# Side-chain chemistry at the interface between a nanobody and an SRPBCC family protein

The site considered here, on an SRPBCC family protein, poses a problem of mixed chemistry. Its helices and loops set hydrophobic side chains among carboxylates, amides and exposed backbone, so a binder must cover nonpolar surface without leaving buried polar groups unpaired.

Target sequence: MTTIQKTVRINADIDSVWAKISDTAGISNLIGFLASSVQNGDTRTCTLDQGGELVEKIISVDPKLKRVMYSITKSPLNMEFHAASMQVNETENGSELVWTVDLLPPESVEHMEPMLAGACADMETTLAS

Starting nanobody (VHH) sequence: QVQLVETGGGLVQPGGSLKLSCAASGSSFLLYTYGWYRQAPGKQRELVATMFGLIPKISEDSVKGRFTISRDNAKNTVYLQMNSLKPEDTAVYYCNAIGLTFSREQYWGQGTQVTVSS

All structures and binding outcomes described here are computed rather than measured. Each mutant is made from the current lead, the best design up to that point, and is compared with it. Residues are numbered sequentially along each chain, not by an antibody scheme. All mutations are in the binder, whose three binding loops are CDR1, CDR2 and CDR3.

## Alanine in place of Leu100

Leu100, in CDR3, rests against target Phe33, and their backbones share a hydrogen bond. With alanine here, predicted binding is essentially unaffected, and the starting design remains the lead. Alanine keeps both interactions, which suggests that neither needs the full leucine side chain.

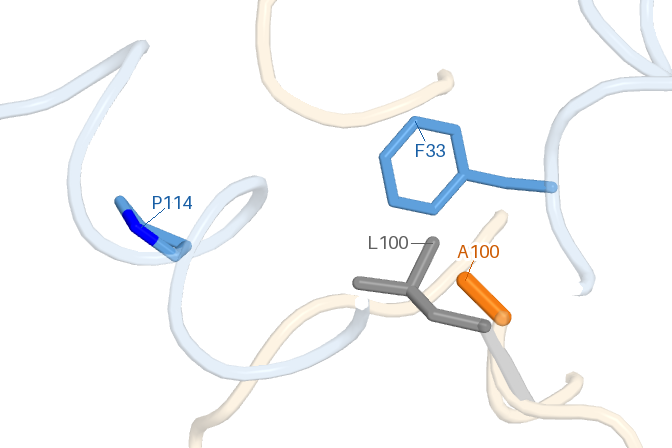
Alanine in place of Leu100 near target Phe33 and Pro114, with the old side chain gray, the new one orange and target residues blue. In every panel, a dashed line is a polar contact in that particular model; a bond that most other predictions lack is treated as absent in the text.

## Histidine in place of Phe102

Phe102, in CDR3, lies against target Asn29, Leu30, Ile31, Gly32, Asp122 and Thr126, and its backbone hydrogen-bonds to that aspartate. The histidine mutant's predicted binding falls far below that of the current lead. No reliable binding geometry emerges, perhaps because the smaller, more polar ring fills this niche poorly.

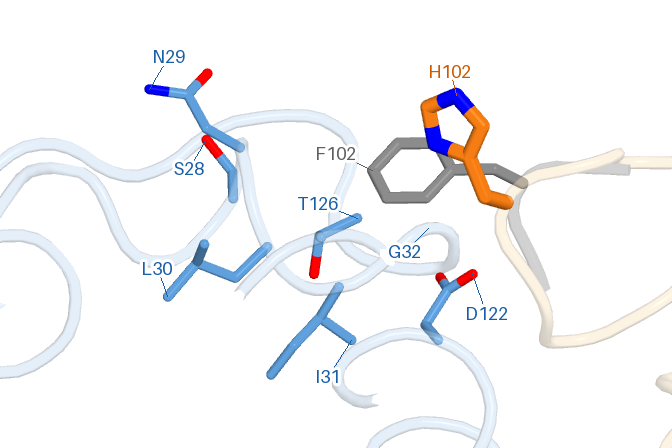
Histidine in place of Phe102, with target residues Ser28 to Gly32, Asp122 and Thr126.

## Serine, phenylalanine and leucine in place of Thr33, Leu54 and Ile98

Thr33 (CDR1) touches target Gln50, while Ile98 (CDR3) has no steady partner. Leu54 (CDR2) meets target Glu110 and His111, with a backbone hydrogen bond to the latter. Introducing these mutations brings no real shift in predicted binding, and none is kept.

Ser33 hydrogen-bonds to target Gln50, which Leu98 only grazes. Phe54 keeps the old packing but loses the hydrogen bond, so small gains and losses may cancel.

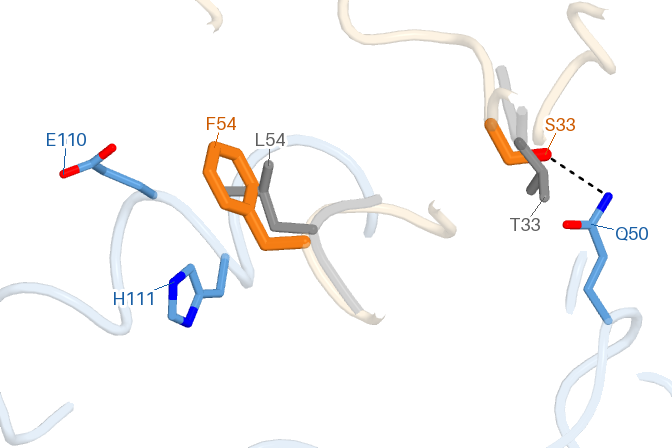
Phenylalanine in place of Leu54 and serine in place of Thr33, with target Gln50, Glu110 and His111.

## Valine in place of both Phe52 and Ile98, and serine in place of Phe102

Phe52, in CDR2, contacts target Phe33, Leu48, Gln50 and Met115. Ile98 makes no lasting contact, and Phe102 occupies its niche beside target Asp122. With these mutations in place, the binder is predicted to fall far short of the current lead, and its position becomes uncertain. Removing two aromatic rings is a plausible cause, although their effects cannot be separated.

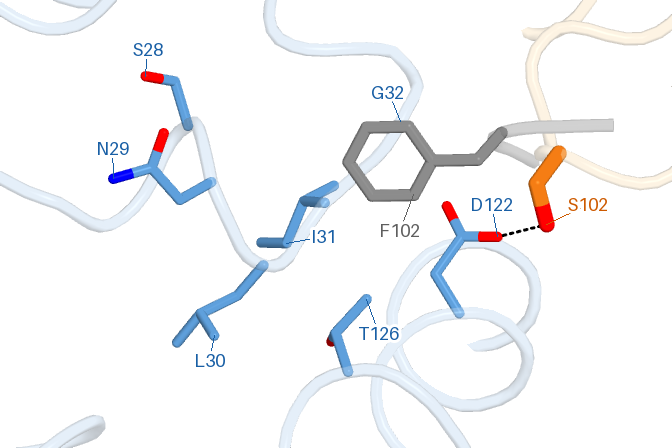
Serine in place of Phe102, with target residues Ser28 to Gly32, Asp122 and Thr126.

## Phenylalanine, isoleucine and methionine in place of Leu54, Thr101 and Phe102

Leu54 lies against target Glu110 and His111, while the CDR3 neighbours Thr101 and Phe102 both touch target Asp122. For this combination, predicted binding suffers severely, with no dependable bound arrangement. Since Phe54 is tolerated in an earlier mutant, suspicion falls on the CDR3 changes.

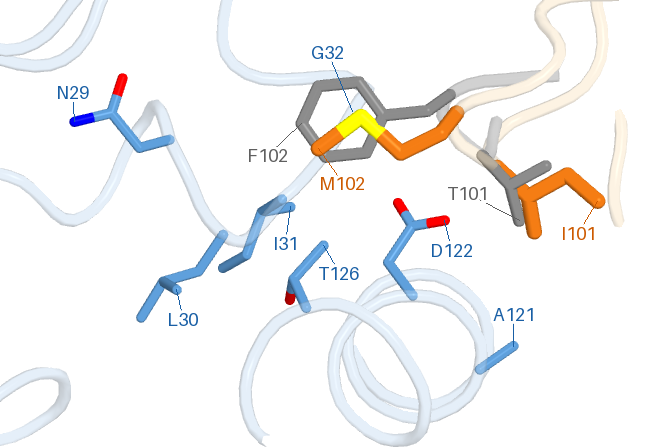
Methionine in place of Phe102 and isoleucine in place of Thr101, with target Asn29 to Gly32, Ala121, Asp122 and Thr126.

## Isoleucine in place of Phe52, Lys57 and Phe102

Both phenylalanines make broad contact with the target, whereas Lys57, in CDR2, only brushes target Gln50 and Gly51. This mutant is predicted to bind less well than the current lead. Its contacts cannot be assigned reliably, but branched aliphatic side chains may be poor substitutes for flat rings despite being hydrophobic.

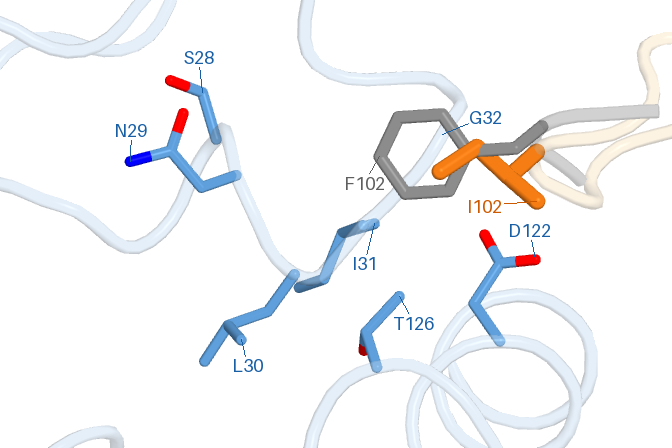
Isoleucine in place of Phe102, with target residues Ser28 to Gly32, Asp122 and Thr126.

## Alanine in place of Leu31

Leu31, in CDR1, leans on target Ala117. Introducing alanine leaves predicted binding about the same, and the lead is unchanged. Ala31 has no persistent contact, so the leucine's packing seems to contribute little.

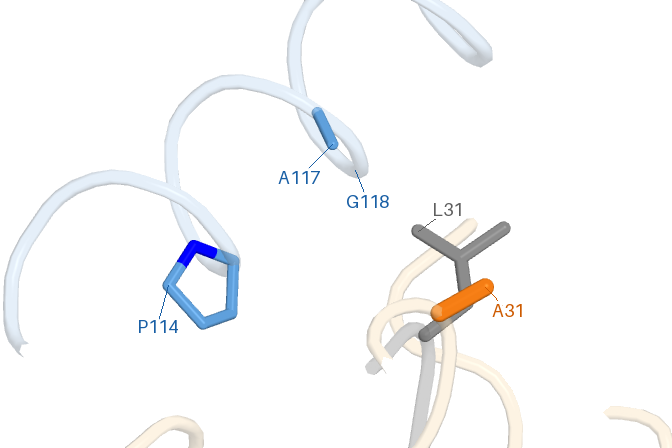
Alanine in place of Leu31, with target Pro114, Ala117 and Gly118.

## Tyrosine in place of Ile55, and glutamine in place of both Phe102 and Arg104

Ile55 (CDR2) covers target Pro76 and Leu77. Beside the niche that holds Phe102, Arg104 (CDR3) hydrogen-bonds to the backbone of target Gly32 and forms a salt bridge with target Asp49. With these mutations in place, the binder is expected to underperform the current lead by a wide margin. No clear complex forms in the model, possibly reflecting the combined loss of ring packing and charge pairing.

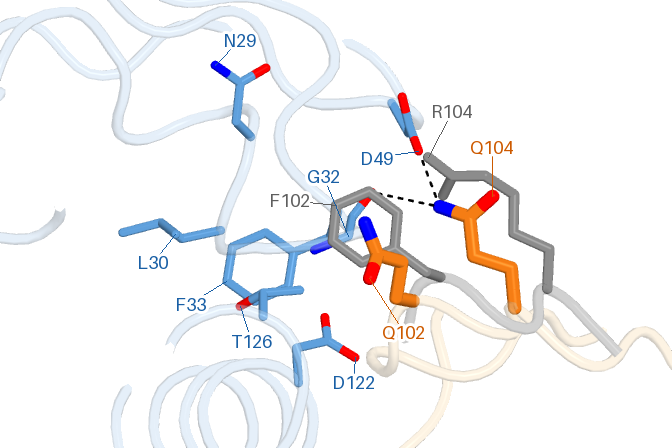
Glutamine in place of Phe102 and Arg104, with target residues including Gly32, Phe33, Asp49 and Asp122.

## Asparagine, serine and proline in place of Thr33, Ile55 and Leu100

Thr33 touches target Gln50, Ile55 meets target Pro76 and Leu77, and Leu100 pairs with the backbone of target Phe33. Here predicted binding suffers greatly, and the binder has no well-defined placement. Serine offers little hydrophobic surface and proline constrains the backbone, so more than one change may be responsible.

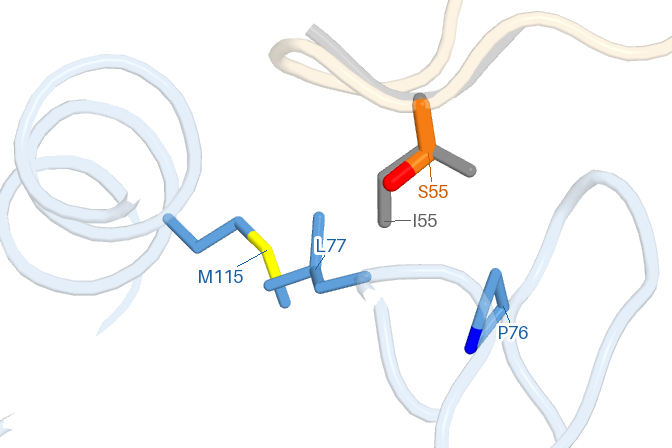
Serine in place of Ile55, with the mutant laid onto the earlier design's pose beside target Pro76, Leu77 and Met115.

## Proline in place of Leu100

This mutant changes only Leu100, the backbone partner of target Phe33. Its predicted binding is far weaker than that of the current lead, with no trustworthy geometry. Because alanine is tolerated here, the backbone is the likely explanation: proline has no amide hydrogen to donate and restricts the shape of the loop.

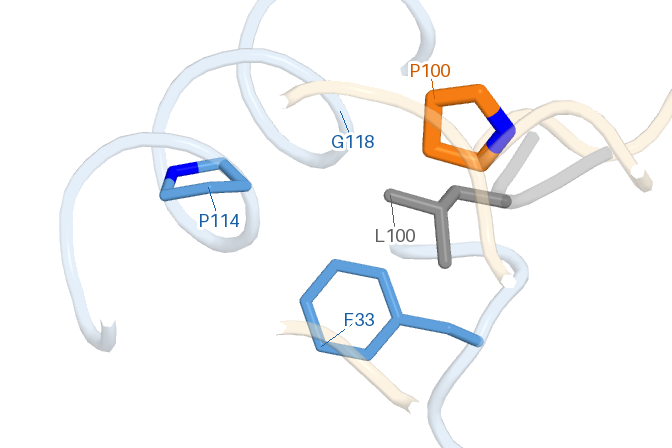
Proline in place of Leu100, with target Phe33, Pro114 and Gly118.

## Isoleucine in place of Thr101

Thr101 sits against target Asp122. Introducing isoleucine produces a steep decline in predicted binding and leaves the interface unresolved. Both residues branch at the beta carbon, so the cause may be the extra bulk or the loss of a hydroxyl beside a carboxylate.

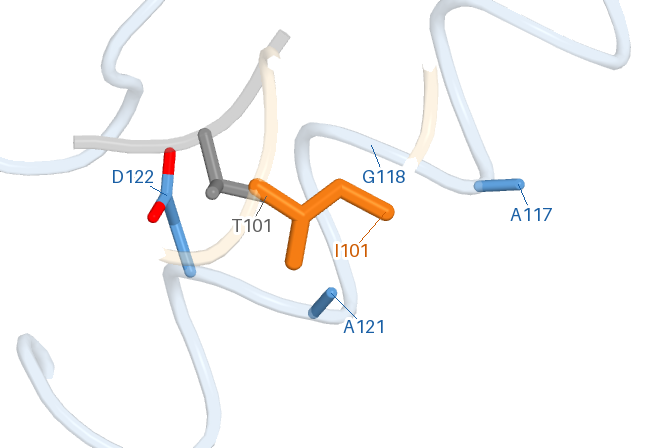
Isoleucine in place of Thr101, with the mutant laid onto the earlier design's pose beside target Ala117, Gly118, Ala121 and Asp122.

## Arginine in place of Ile98

Ile98 has no steady contact with the target. With arginine in its place, the binder is predicted to outbind the current lead, and this mutant is carried forward.

Arg98 only skims target Gln50, but the binder shifts. Leu31 reaches target Ala121 and Leu54 reaches target Leu77, while Phe52 leaves target Phe33, Leu48 and Met115. A positive charge may suit this acidic site, though the contacts do not clearly explain the gain.

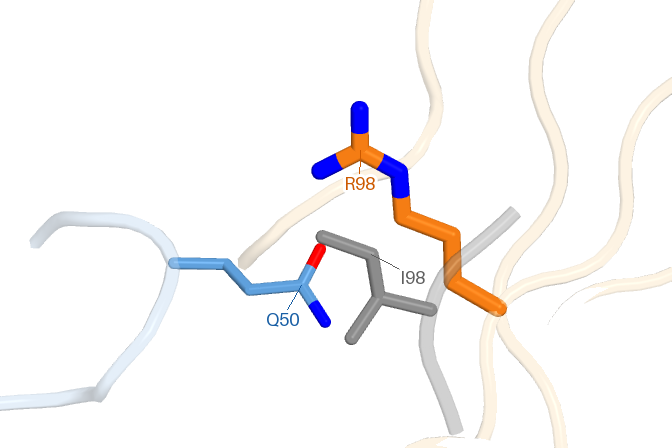
Arginine in place of Ile98, with target Gln50.

## Methionine, serine and tryptophan in place of Leu31, Phe52 and Leu54

In the current lead, Leu31 touches target Ala117 and Ala121, Phe52 touches target Gln50, and Leu54 nestles among target Leu48, Pro76, Leu77 and Met115. For these mutations, predicted binding suffers heavily, and no convincing complex results. Tryptophan may be too large for the leucine's space, or serine too small to replace the ring.

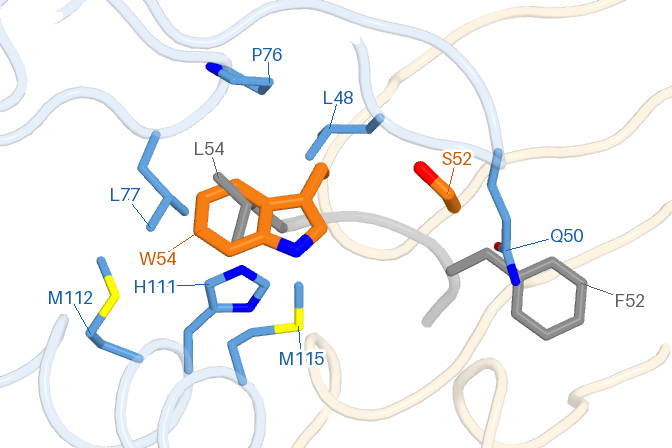
Tryptophan in place of Leu54 and serine in place of Phe52, with target residues including Leu48, Gln50, Leu77 and Met115.

## Methionine in place of Leu31, and isoleucine in place of both Leu54 and Leu100

Leu31 again starts beside target Ala117, and Leu54 in the patch around target Leu77. Leu100 contacts target Phe33, Pro114 and Met115. This mutant outperforms the current lead in predicted binding and replaces it.

Met31 meets target Ala117 and Gly118, and Ile54 meets target Leu77 and His111. Ile100 touches target Gly118 and Phe33, preserving the backbone hydrogen bond. As the binder shifts again, Phe52 regains target Phe33 and Leu48, and binder Thr50 hydrogen-bonds to target Gln50. The overall fit may be better, but no single mutation can take the credit.

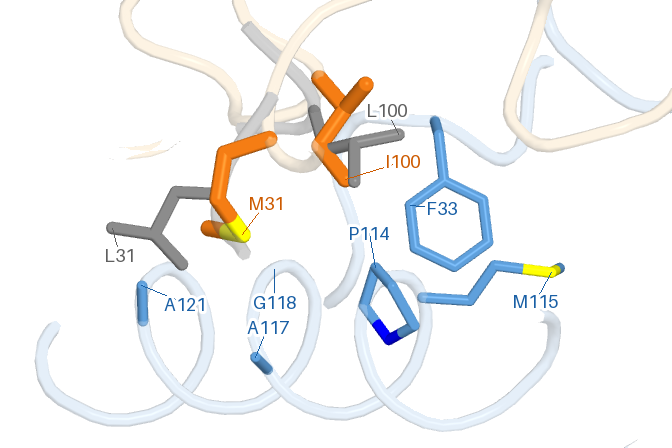
Isoleucine in place of Leu100 and methionine in place of Leu31, with target residues including Phe33, Ala117 and Gly118.

## Tyrosine, leucine and asparagine in place of Met31, Ile55 and Phe102

Met31 contacts target Ala117 and Gly118, Ile55 covers target Pro76 and Leu77, and Phe102 still fills its niche. Introducing these mutations brings a large decline in predicted binding. Tyr31 touches target Pro114 and Ala117, and Leu55 keeps target Pro76, but Asn102 holds none of the ring's contacts. That loss is a likely contributor, in keeping with the histidine mutant.

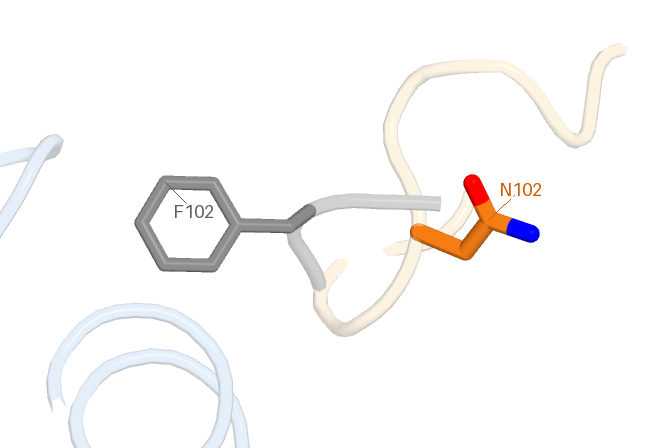
Asparagine in place of Phe102, with the old binder laid onto the new pose and no target residue close enough to draw.

## Tyrosine, valine and asparagine in place of Phe52, Ile54 and Arg98

Phe52 contacts target Phe33, Leu48, Gln50 and Met115, and Ile54 contacts target Leu77 and His111. In the current lead, Arg98 forms a salt bridge with target Asp49. With these mutations in place, the binder is predicted to fall well below that lead.

The salt bridge disappears, Tyr52 keeps only target Leu48 and Gln50, and Val54 keeps only target His111. Binder Thr50, Ile55 and Lys57 also lose hydrogen bonds to target Gln50, suggesting a general loosening around CDR2.

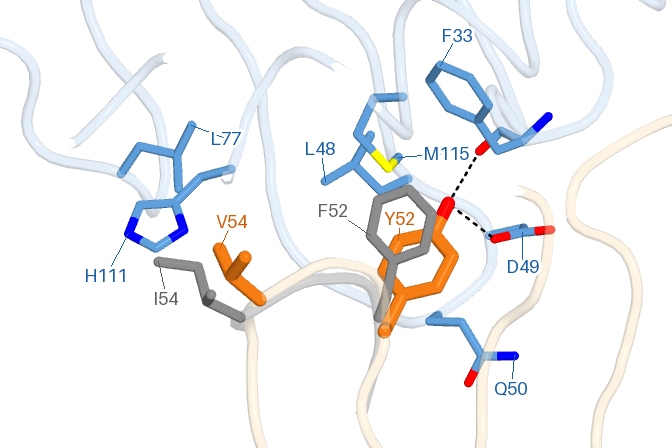
Tyrosine in place of Phe52 and valine in place of Ile54, with target residues including Phe33, Leu48, Gln50, Leu77 and His111.

## Asparagine, isoleucine and leucine in place of Leu30, Thr33 and Gly53

In the binder's CDR1, Leu30 rests on target Pro114 and Thr33 scarcely reaches target Gln50. Gly53, in CDR2, has no steady contact. For this combination, predicted binding improves, and the mutant becomes the lead.

Asn30 retains target Pro114, Ile33 settles against target Gln50, and Leu53 reaches target His111, Pro114 and Met115. The added packing may outweigh the loss of hydrogen bonds from Thr50 and Phe52 to target Gln50, although none of these mutations is tested alone.

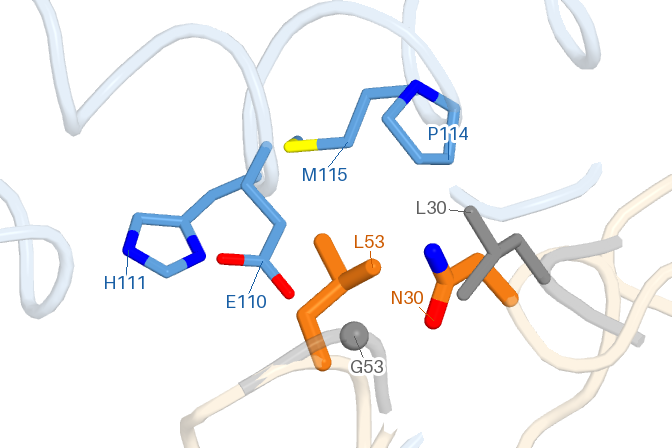
Leucine in place of Gly53 and asparagine in place of Leu30, with target Glu110, His111, Pro114 and Met115.

## What the target asks of a binder

This last mutant is the best design overall, with a confidently modelled interface and predicted binding far better than at the start. It carries the new residues Asn30, Met31, Ile33, Leu53, Ile54, Arg98 and Ile100.

Final sequence: QVQLVETGGGLVQPGGSLKLSCAASGSSFNMYIYGWYRQAPGKQRELVATMFLIIPKISEDSVKGRFTISRDNAKNTVYLQMNSLKPEDTAVYYCNARGITFSREQYWGQGTQVTVSS

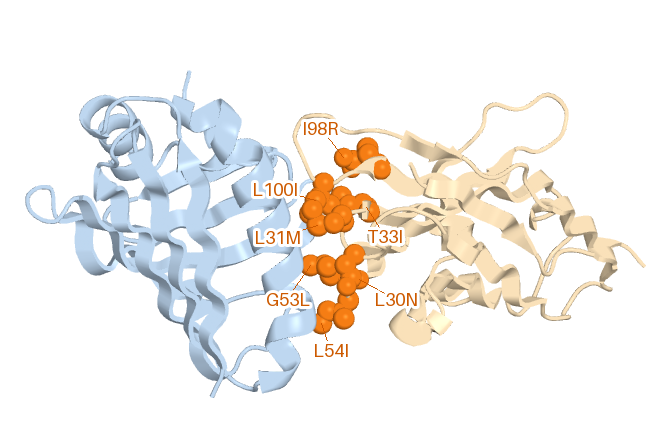
The final complex, with the target pale blue, the binder pale orange and side chains that differ from the start as orange spheres.

In CDR3, the predictions favor phenylalanine at 102, lodged between the target's Asn29 to Gly32 segment and its helix bearing Asp122 and Thr126. Every mutant lacking this ring fares worse, although only histidine is tested alone. They also favor threonine at 101 and an aliphatic residue at 100 whose backbone can pair with target Phe33. Arginines at 98 and 104 complement target Asp49.

In CDR2, the favored arrangement is phenylalanine at 52 followed by aliphatic side chains at 53, 54 and 55, together covering target Phe33, Leu48, Pro76, Leu77, His111, Pro114 and Met115. Binder Ile55 and Lys57 add hydrogen bonds to target Gln50. This picture rests on combined mutations and is less certain position by position. CDR1 appears more permissive.

The clearest changes to avoid are proline at 100, isoleucine at 101 and replacement of Phe102, each of which can by itself sharply weaken predicted binding.